Side-chain changes in a nanobody designed against ribosomal protein uL29

The starting design was a nanobody modelled against the helices of large ribosomal subunit protein uL29 from Parachlamydiaceae. All structures and binding outcomes described here were computed from modelled interfaces, not measured.

Target sequence: MYKAKDLRDQSLEELEATYDESCRKLFELQNEFRSQKKRENPHEIKHARKDIARLLTVITEKRRGNQNQTNRG

Starting nanobody: QVQLQESGGGLVQAGGSLRLSCAASGRISSYFSYGWFRQAPGKEREFVTAISGSGGSPNYADSVKGRFTISRDNAKNTAYLQMNSLKPEDTAVYYCAGLGRGYDDPDDVSIYWGQGTQVTVSS

Predicted starting complex, target first:
């Protein structure tokens, strides 16, 4: 489980890479659950969803700040 | 609340190309992520590729690397799957999946699935 404070210490590039990987993992978990090939732990899926939402929150904050400082290149 | 509609499936000869589209209707953000899965008759549904809203590099299953390319057009709320050098083994129903923050809960995300589109590759 990611904590928002720890995420805010990472660069936007690092956060976006983590978001990409986390989304791929959640798609795979939900695919296994939807197909009923494997009984997944609903707790695992819930944690993955919360982690992605936290990543989005921090990414959005950083992009908003970057827009205010676009002249830094 | 979000609906996904696939299109572009059909019959194609081996070595040919097809482009699938996945149009999202409803309210989505630029960070909405798309994925493609496929299921051949009698086989398990498998991951093909995904692209996030972050602009990072897409992820591909090993079986399609170098042949398939995922892309997105945020102005049209649409993801695309360009399938080149198609093989009979690529024959499957292709499903679009989407992932985005729930409108009512900023601490959660929702997953959406399309109905699927058939791709048939003849030898």
């Amino acid at each position: 489980m990611y904590k928002a404070k720890d995420l805010r210490d990472q660069s936007l590039e690092e956060l976006e890479a983590t978001y990409d990987e986390s989304c791929r993992k959640l798609f795979e978990l939900q695919n296994e659950f939807r197909s009923q090939k494997k009984r997944e732990n609903p707790h695992e899926i819930k944690h993955a969803r919360k982690d992605i939402a936290r990543l989005l929150t921090v990414i959005t904050e950083k992009r908003r700040g970057n827009q205010n400082q676009t002249n830094r290149g | 609340q979000v609906q996904l509609q696939e299109s572009g499936g059909g019959l194609v000869q081996a070595g040919g190309s097809l482009r699938l589209s996945c149009a999202a209707s409803g309210r989505i953000s630029s960070y909405f992520s798309y994925g493609w899965f496929r299921q051949a008759p009698g086989k398990e549904r498998e991951f093909v590729t995904a692209i996030s809203g972050s602009g990072g590099s897409p992820n591909y299953a090993d079986s399609v690397k170098g042949r398939f390319t995922i892309s997105r057009d945020n102005a049209k709320n649409t993801a695309y799957l360009q399938m080149n050098s198609l093989k009979p083994e690529d024959t499957a129903v292709y499903y679009c999946a989407g992932l985005g923050r729930g409108y009512d809960d900023p601490d959660d995300v929702s997953i959406y699935w399309g109905q699927g589109t058939q791709v048939t590759v003849s030898s």

With residues numbered sequentially along each chain, binder Ser33, Phe37, Ala97 and Leu99 gathered around target Phe27. CDR1 lay against target Tyr19, CDR2 reached target Asp20, and CDR3 formed salt bridges with target Arg49 and Lys50. Each step altered the baseline, meaning the best design up to that point.

1. The binder bearing p.Ser33Ile, p.Gly56Val, p.Asp107Val and p.Asp108Ala was predicted to stick to the target less well than the baseline. No reliable binding arrangement emerged. The changes removed the Ser33 hydroxyl that bonded to target Tyr19 and the Asp108 charge that paired with target Arg49, either of which may have mattered.

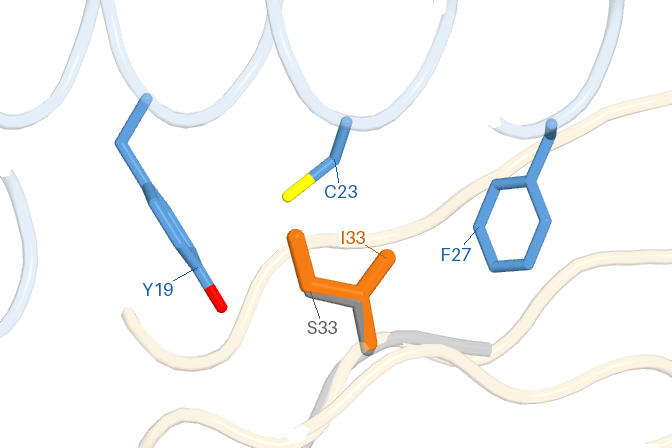
The p.Ser33Ile change overlaid on the baseline arrangement near target Tyr19, Cys23 and Phe27, with the old side chain gray, the new one orange and target residues blue. The close-ups each come from a single predicted structure, whose polar contacts are dashed; some don't hold up in repeat predictions, and the text doesn't count them.

2. For p.Asn59Arg and p.Gly98Asp, the prediction was that binding deteriorated sharply. The variant could not be placed with confidence. Binder Asn59 had rested against target Arg24, which might repel an arginine, while Gly98 had grazed target Phe27, a poor neighbour for a carboxylate.

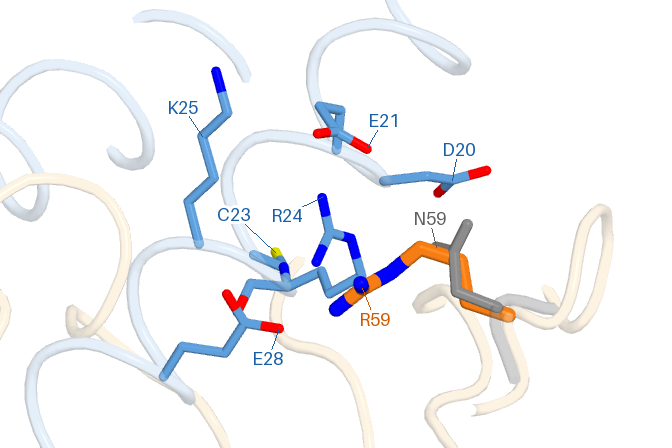
The p.Asn59Arg change overlaid on the baseline arrangement near target Asp20, Arg24 and Glu28.

3. With p.Gly102Ser and p.Ile111Asp, the modelled hold on the target became far tighter. In CDR3, Ile111 had touched target Leu26 and Gln30; Asp111 kept the latter contact and formed a salt bridge with target Arg34. Binder position 102 had no persistent contact either way, so the new charge pair was the likelier cause, although it was not tested alone. Both changes were carried forward.

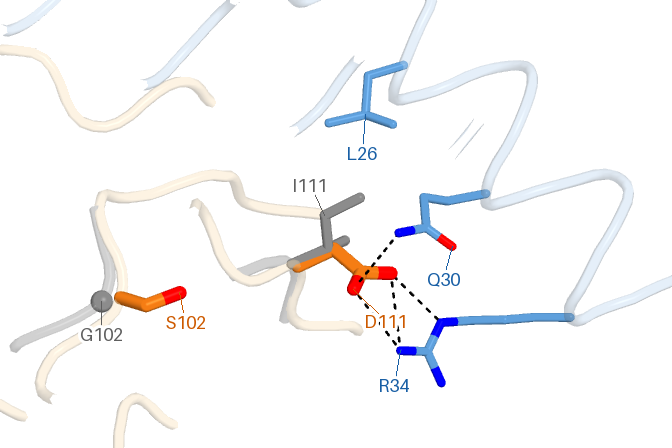
The p.Ile111Asp and p.Gly102Ser changes, with target Leu26, Gln30 and Arg34.

4. Under p.Ser33Asp, p.Ser52Thr, p.Asp107Arg and p.Val109Leu, predicted affinity moved downward. Binder Asp33 and Thr52 preserved the hydrogen bonds to target Tyr19 and Asp20. However, positions 107 and 109 lost their backbone bonds to target Lys50 and Arg49, and the salt bridge from binder Asp105 to Lys50 disappeared. An arginine may have been ill suited to this basic patch.

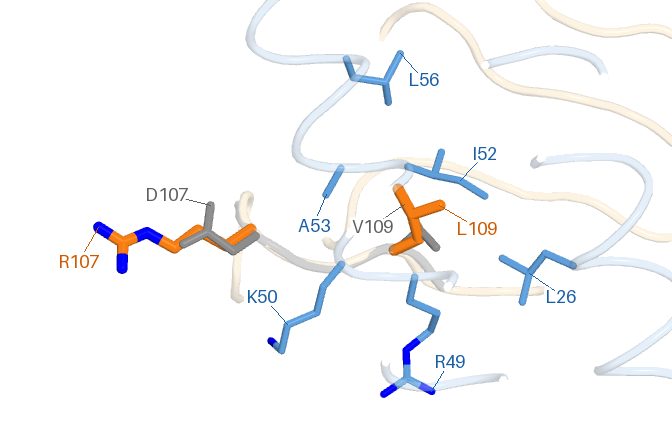
The p.Val109Leu and p.Asp107Arg changes near target Arg49, Lys50 and Ile52.

5. Together, p.Ser33Gly, p.Asn59Asp, p.Leu99Ser and p.Asp108Tyr were expected to weaken binding greatly. Binder Gly33 lost its contacts, and Ser99 retained target Phe27 but not Cys23 or Leu26. Tyr108 lay along target Lys46, Arg49 and Lys50 without the former salt bridge. New charge pairs, including binder Asp59 with target Arg24, apparently could not offset the thinner nonpolar contact.

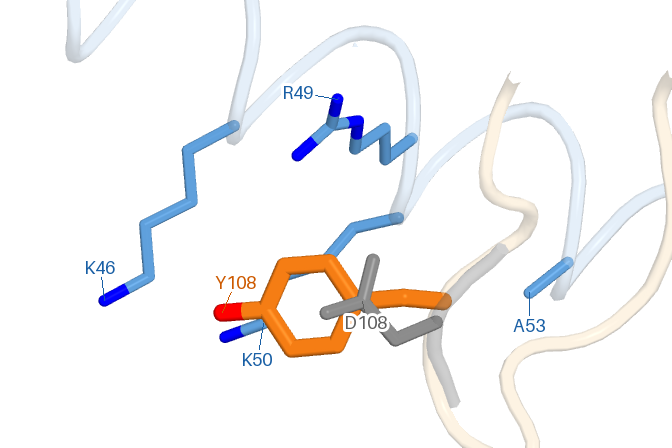
The p.Asp108Tyr change beside target Lys46, Arg49 and Lys50.

6. Placed in the baseline, p.Arg101Asn, p.Pro106Phe, p.Asp107Trp and p.Asp111Asn shifted predicted binding very unfavorably. The model found no dependable fit. Neutral Asn111 could not preserve the salt bridge with target Arg34, and two bulky rings entered CDR3 near target Lys50 and Ala53, but their separate effects were unknown.

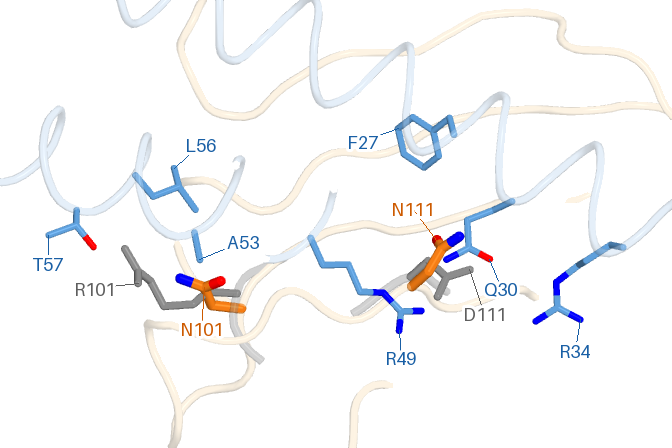
The p.Asp111Asn and p.Arg101Asn changes, with target Gln30, Arg34, Leu56 and Thr57.

7. The binder bearing p.Leu99Thr, p.Arg101Tyr and p.Asp111Glu was computed to stick far less well than the baseline. Tyr101 stayed against target Leu56, but the shorter Thr99 only brushed target Leu26 and Phe27. Glu111 lost the salt bridge with target Arg34 despite keeping its charge, suggesting that side-chain length mattered there.

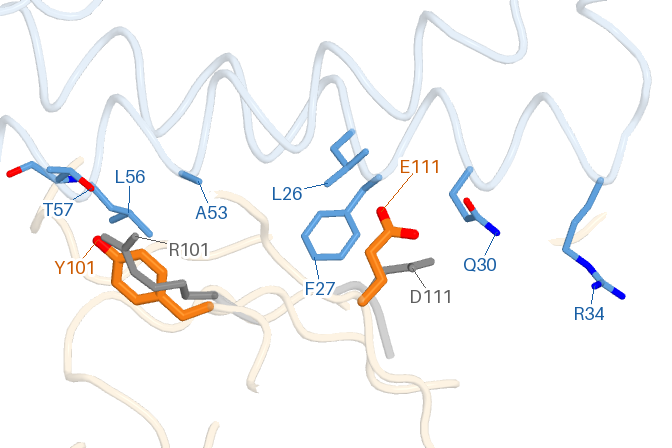
The p.Arg101Tyr and p.Asp111Glu changes near target Gln30, Arg34, Leu56 and Thr57.

8. For p.Ser33Ala, p.Tyr34Phe, p.Ser57Tyr and p.Tyr103Arg, the prediction was that binding improved. Ala33 gave up the hydrogen bond to target Tyr19 but stayed against target Cys23 and Phe27, which suit a methyl group. In CDR2, position 57 gained a backbone hydrogen bond with target Asp20. Binder Phe34 remained marginal, and Arg103 made no lasting contact. All four were adopted, with no single change isolated as the cause.

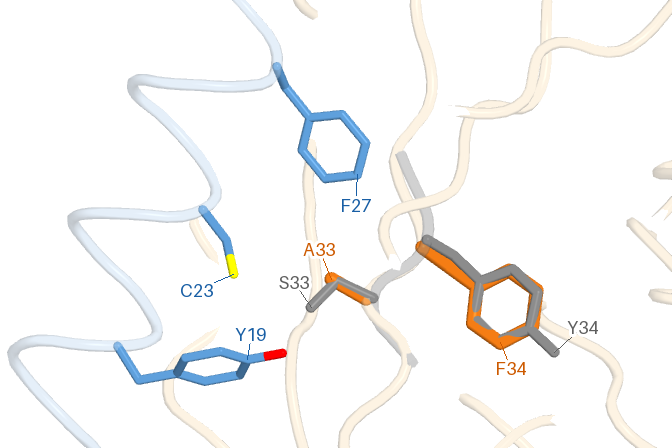
The p.Ser33Ala and p.Tyr34Phe changes beside target Tyr19, Cys23 and Phe27.

9. With p.Tyr31His, p.Ala50Phe and p.Asn59Ile, the modelled hold became much looser. Binder His31 lost the tyrosine's hydrogen bond to target Glu16, while Ile59 still met target Arg24. Phe50 reached target Cys23 and Phe27 just as binder Ala33 lost both, so the larger ring may have displaced its neighbour.

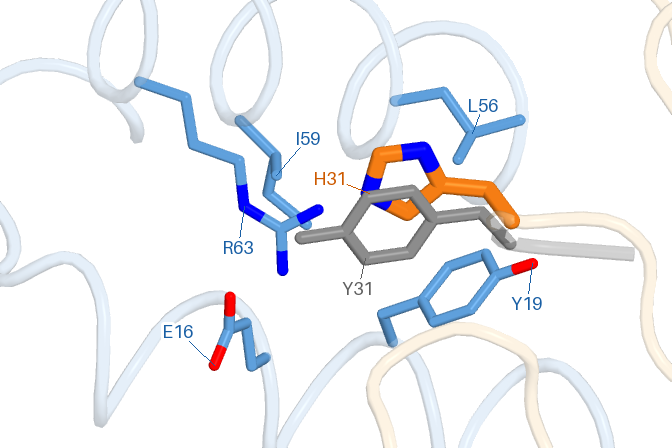
The p.Tyr31His change among target Glu16, Tyr19, Leu56 and Arg63.

10. Under p.Ser52Trp and p.Gly98Ser, predicted affinity fell steeply. Trp52 spread across the target helix from Asp20 to Phe27 but forfeited the serine's hydrogen bond to Asp20, and binder Phe47 and Asn59 lost target Arg24. Ser98, like the glycine, scarcely met target Phe27. The indole plausibly crowded a site suited to a small hydroxyl.

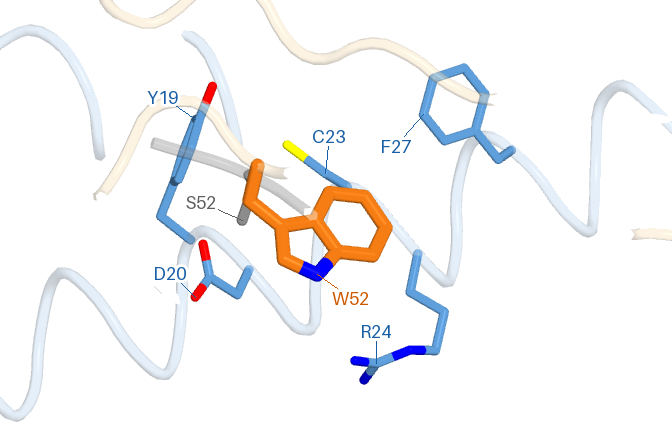
The p.Ser52Trp change against target Asp20, Cys23, Arg24 and Phe27.

11. The changes p.Ala33Ser, p.Arg101Val and p.Asp107Glu were expected to weaken binding. Ser33 recovered its bond to target Tyr19 but lost Cys23, and binder position 107 remained peripheral. Val101 gave up the arginine's hydrogen bonds to target Ala53 and Thr57 and hardly reached Leu56, perhaps being too short to offer anything in exchange.

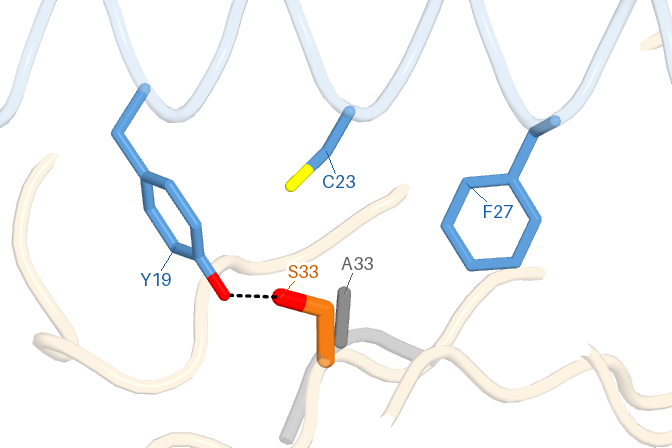
The p.Ala33Ser change near target Tyr19, Cys23 and Phe27.

12. Introducing p.Tyr31Ser and p.Gly56Lys left predicted binding about where it was. Ser31 shed the tyrosine's hydrogen bonds to target Glu16 and Arg63, whereas binder Lys56 formed a salt bridge with Glu16 and binder Tyr57 gained contacts nearby. Losses and gains may have cancelled, and the baseline was retained.

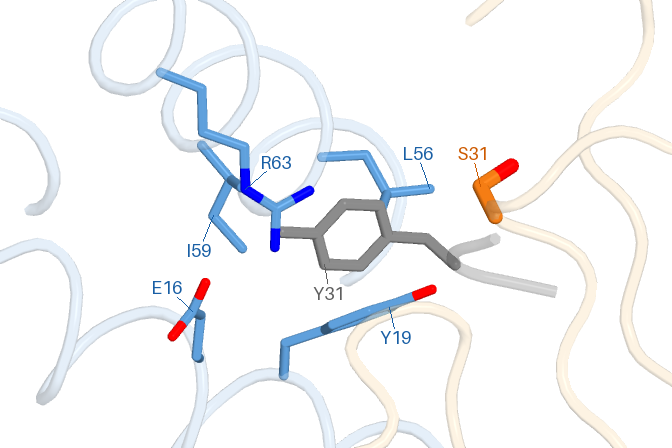
The p.Tyr31Ser change, with target Glu16, Tyr19, Leu56 and Arg63.

13. The binder bearing p.Ala33Ile, p.Gly35Trp and p.Ala50Met was predicted to stick much more weakly than the baseline. All three enlarged small residues facing target Phe27. Trp35 and Met50 met that ring, but Ile33 left it, the binder shifted, and framework Phe37 lost target Phe27 and Asn31. The added bulk probably prevented a close approach.

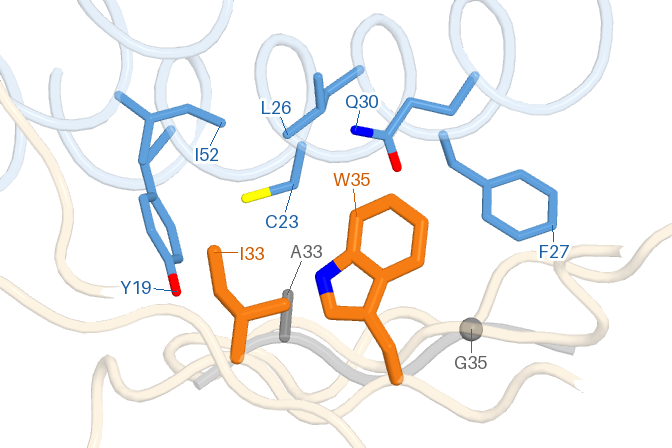
The p.Ala33Ile and p.Gly35Trp changes near target Cys23, Leu26, Phe27 and Gln30.

14. For p.Phe34Tyr, p.Ser52Asn, p.Tyr57Gln and p.Leu99Phe, modelled binding deteriorated markedly. Binder Asn52 and Gln57 both lost hydrogen bonds to target Asp20, while Tyr34 stayed marginal. Phe99 added target Ile52 to the leucine's contacts, but framework Arg45 lost its bonds to target Asn31. The extra nonpolar contact seemingly did not repay these polar losses.

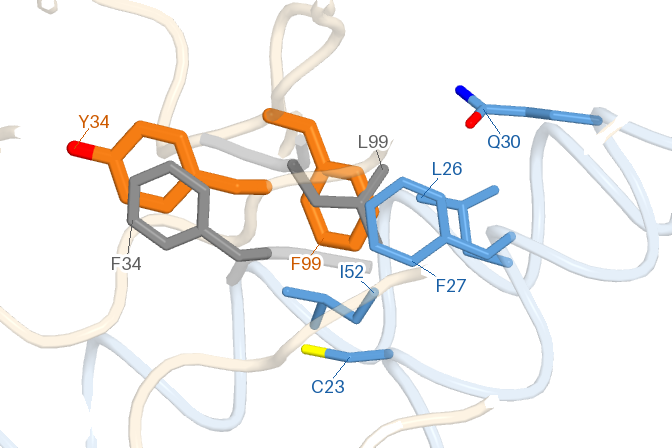
The p.Leu99Phe and p.Phe34Tyr changes, with target Cys23, Leu26, Phe27 and Ile52.

15. With p.Phe34Lys, p.Gly35Leu and p.Val109Leu, the computed hold became far looser. Binder Lys34 made no stable contact, and Leu35 pressed against target Phe27 while binder Phe37 lost it, again suggesting crowding. As in step 4, Leu109 lacked the valine's backbone bond to target Arg49.

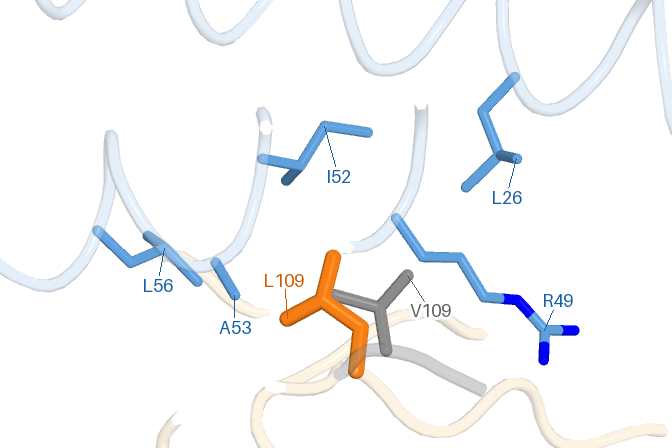
The p.Val109Leu change beside target Arg49, Ile52 and Ala53.

16. Under p.Gly53Ala, p.Gly56Asp and p.Arg101Leu, predicted affinity moved upward. Leu101 exchanged the arginine's hydrogen bonds for contact with target Tyr19 and Ile52, a largely nonpolar site it may have filled better than valine or tyrosine. Binder Tyr57 settled against target Glu16 and Asp20, while Tyr31 withdrew from target Tyr19. Binder Ala53 had no consistent contact, and Asp56 lay near the like-charged target Glu16, so their contacts did not explain the gain. All three entered the baseline.

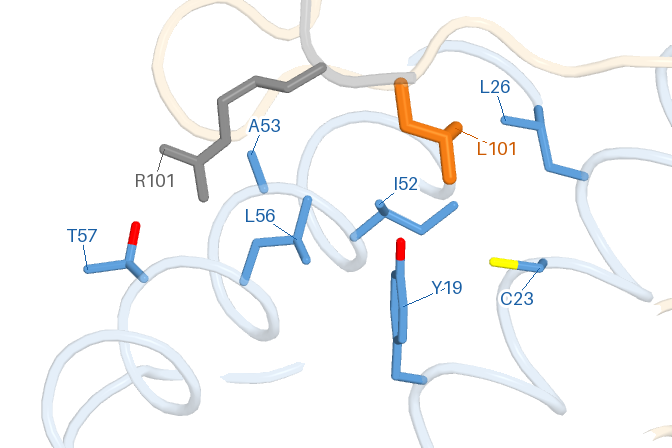
The p.Arg101Leu change among target Tyr19, Ile52, Leu56 and Thr57.

17. The combination of p.Tyr31Gly, p.Tyr57Phe and p.Gly98Asp was expected to weaken binding severely. No trustworthy complex was obtained. Binder Tyr31 had touched target Leu56, and Tyr57 had lain along target Glu13, Glu16, Ala17 and Asp20. As in step 2, an aspartate beside target Phe27 was a plausible but unisolated cause.

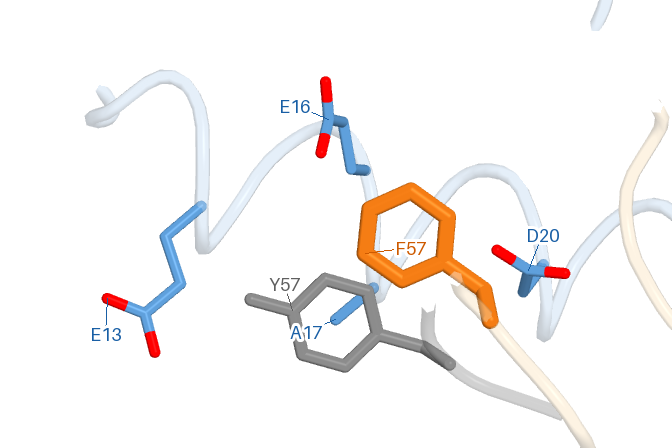
The p.Tyr57Phe change overlaid on the baseline arrangement near target Glu13, Glu16, Ala17 and Asp20.

The best design was that of step 16, which also carried the changes from steps 3 and 8. It had a confidently modelled interface and was predicted to bind far better than the starting nanobody.

Final nanobody: QVQLQESGGGLVQAGGSLRLSCAASGRISSYFAFGWFRQAPGKEREFVTAISASGDYPNYADSVKGRFTISRDNAKNTAYLQMNSLKPEDTAVYYCAGLGLSRDDPDDVSDYWGQGTQVTVSS

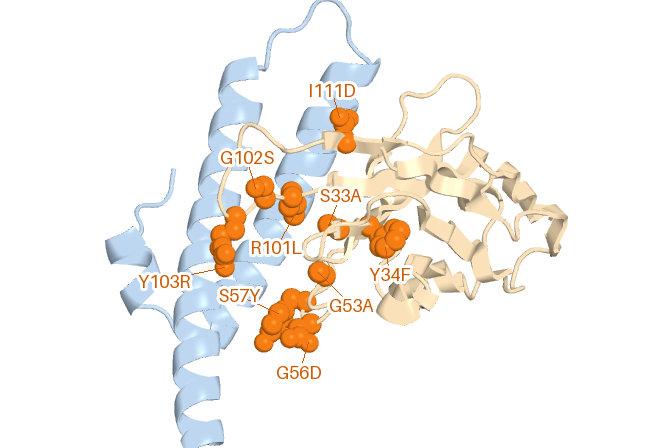
The final complex, with the target pale blue, the binder pale orange and side chains differing from the start as orange spheres.

Overall, the predictions favored a close nonpolar fit around target Phe27, with small binder residues at Ala33, Gly35, Ala50 and Gly98 leaving room for Phe37 and Leu99. Polar anchors flanked this centre: binder Ser52 with target Asp20, Arg45 with target Asn31, Asp111 with target Arg34, and a backbone bond between Val109 and target Arg49. The favored design also set Leu101 against target Tyr19 and Ile52, Tyr57 along the acidic stretch around target Glu16, and Arg103 against target Thr60.

Because changes were always made in groups, advice on single positions remained an inference. The predictions argued against added bulk or charge beside target Phe27, against replacing binder Ser52 or Leu99, against leucine at position 109, and against lengthening or neutralizing Asp111.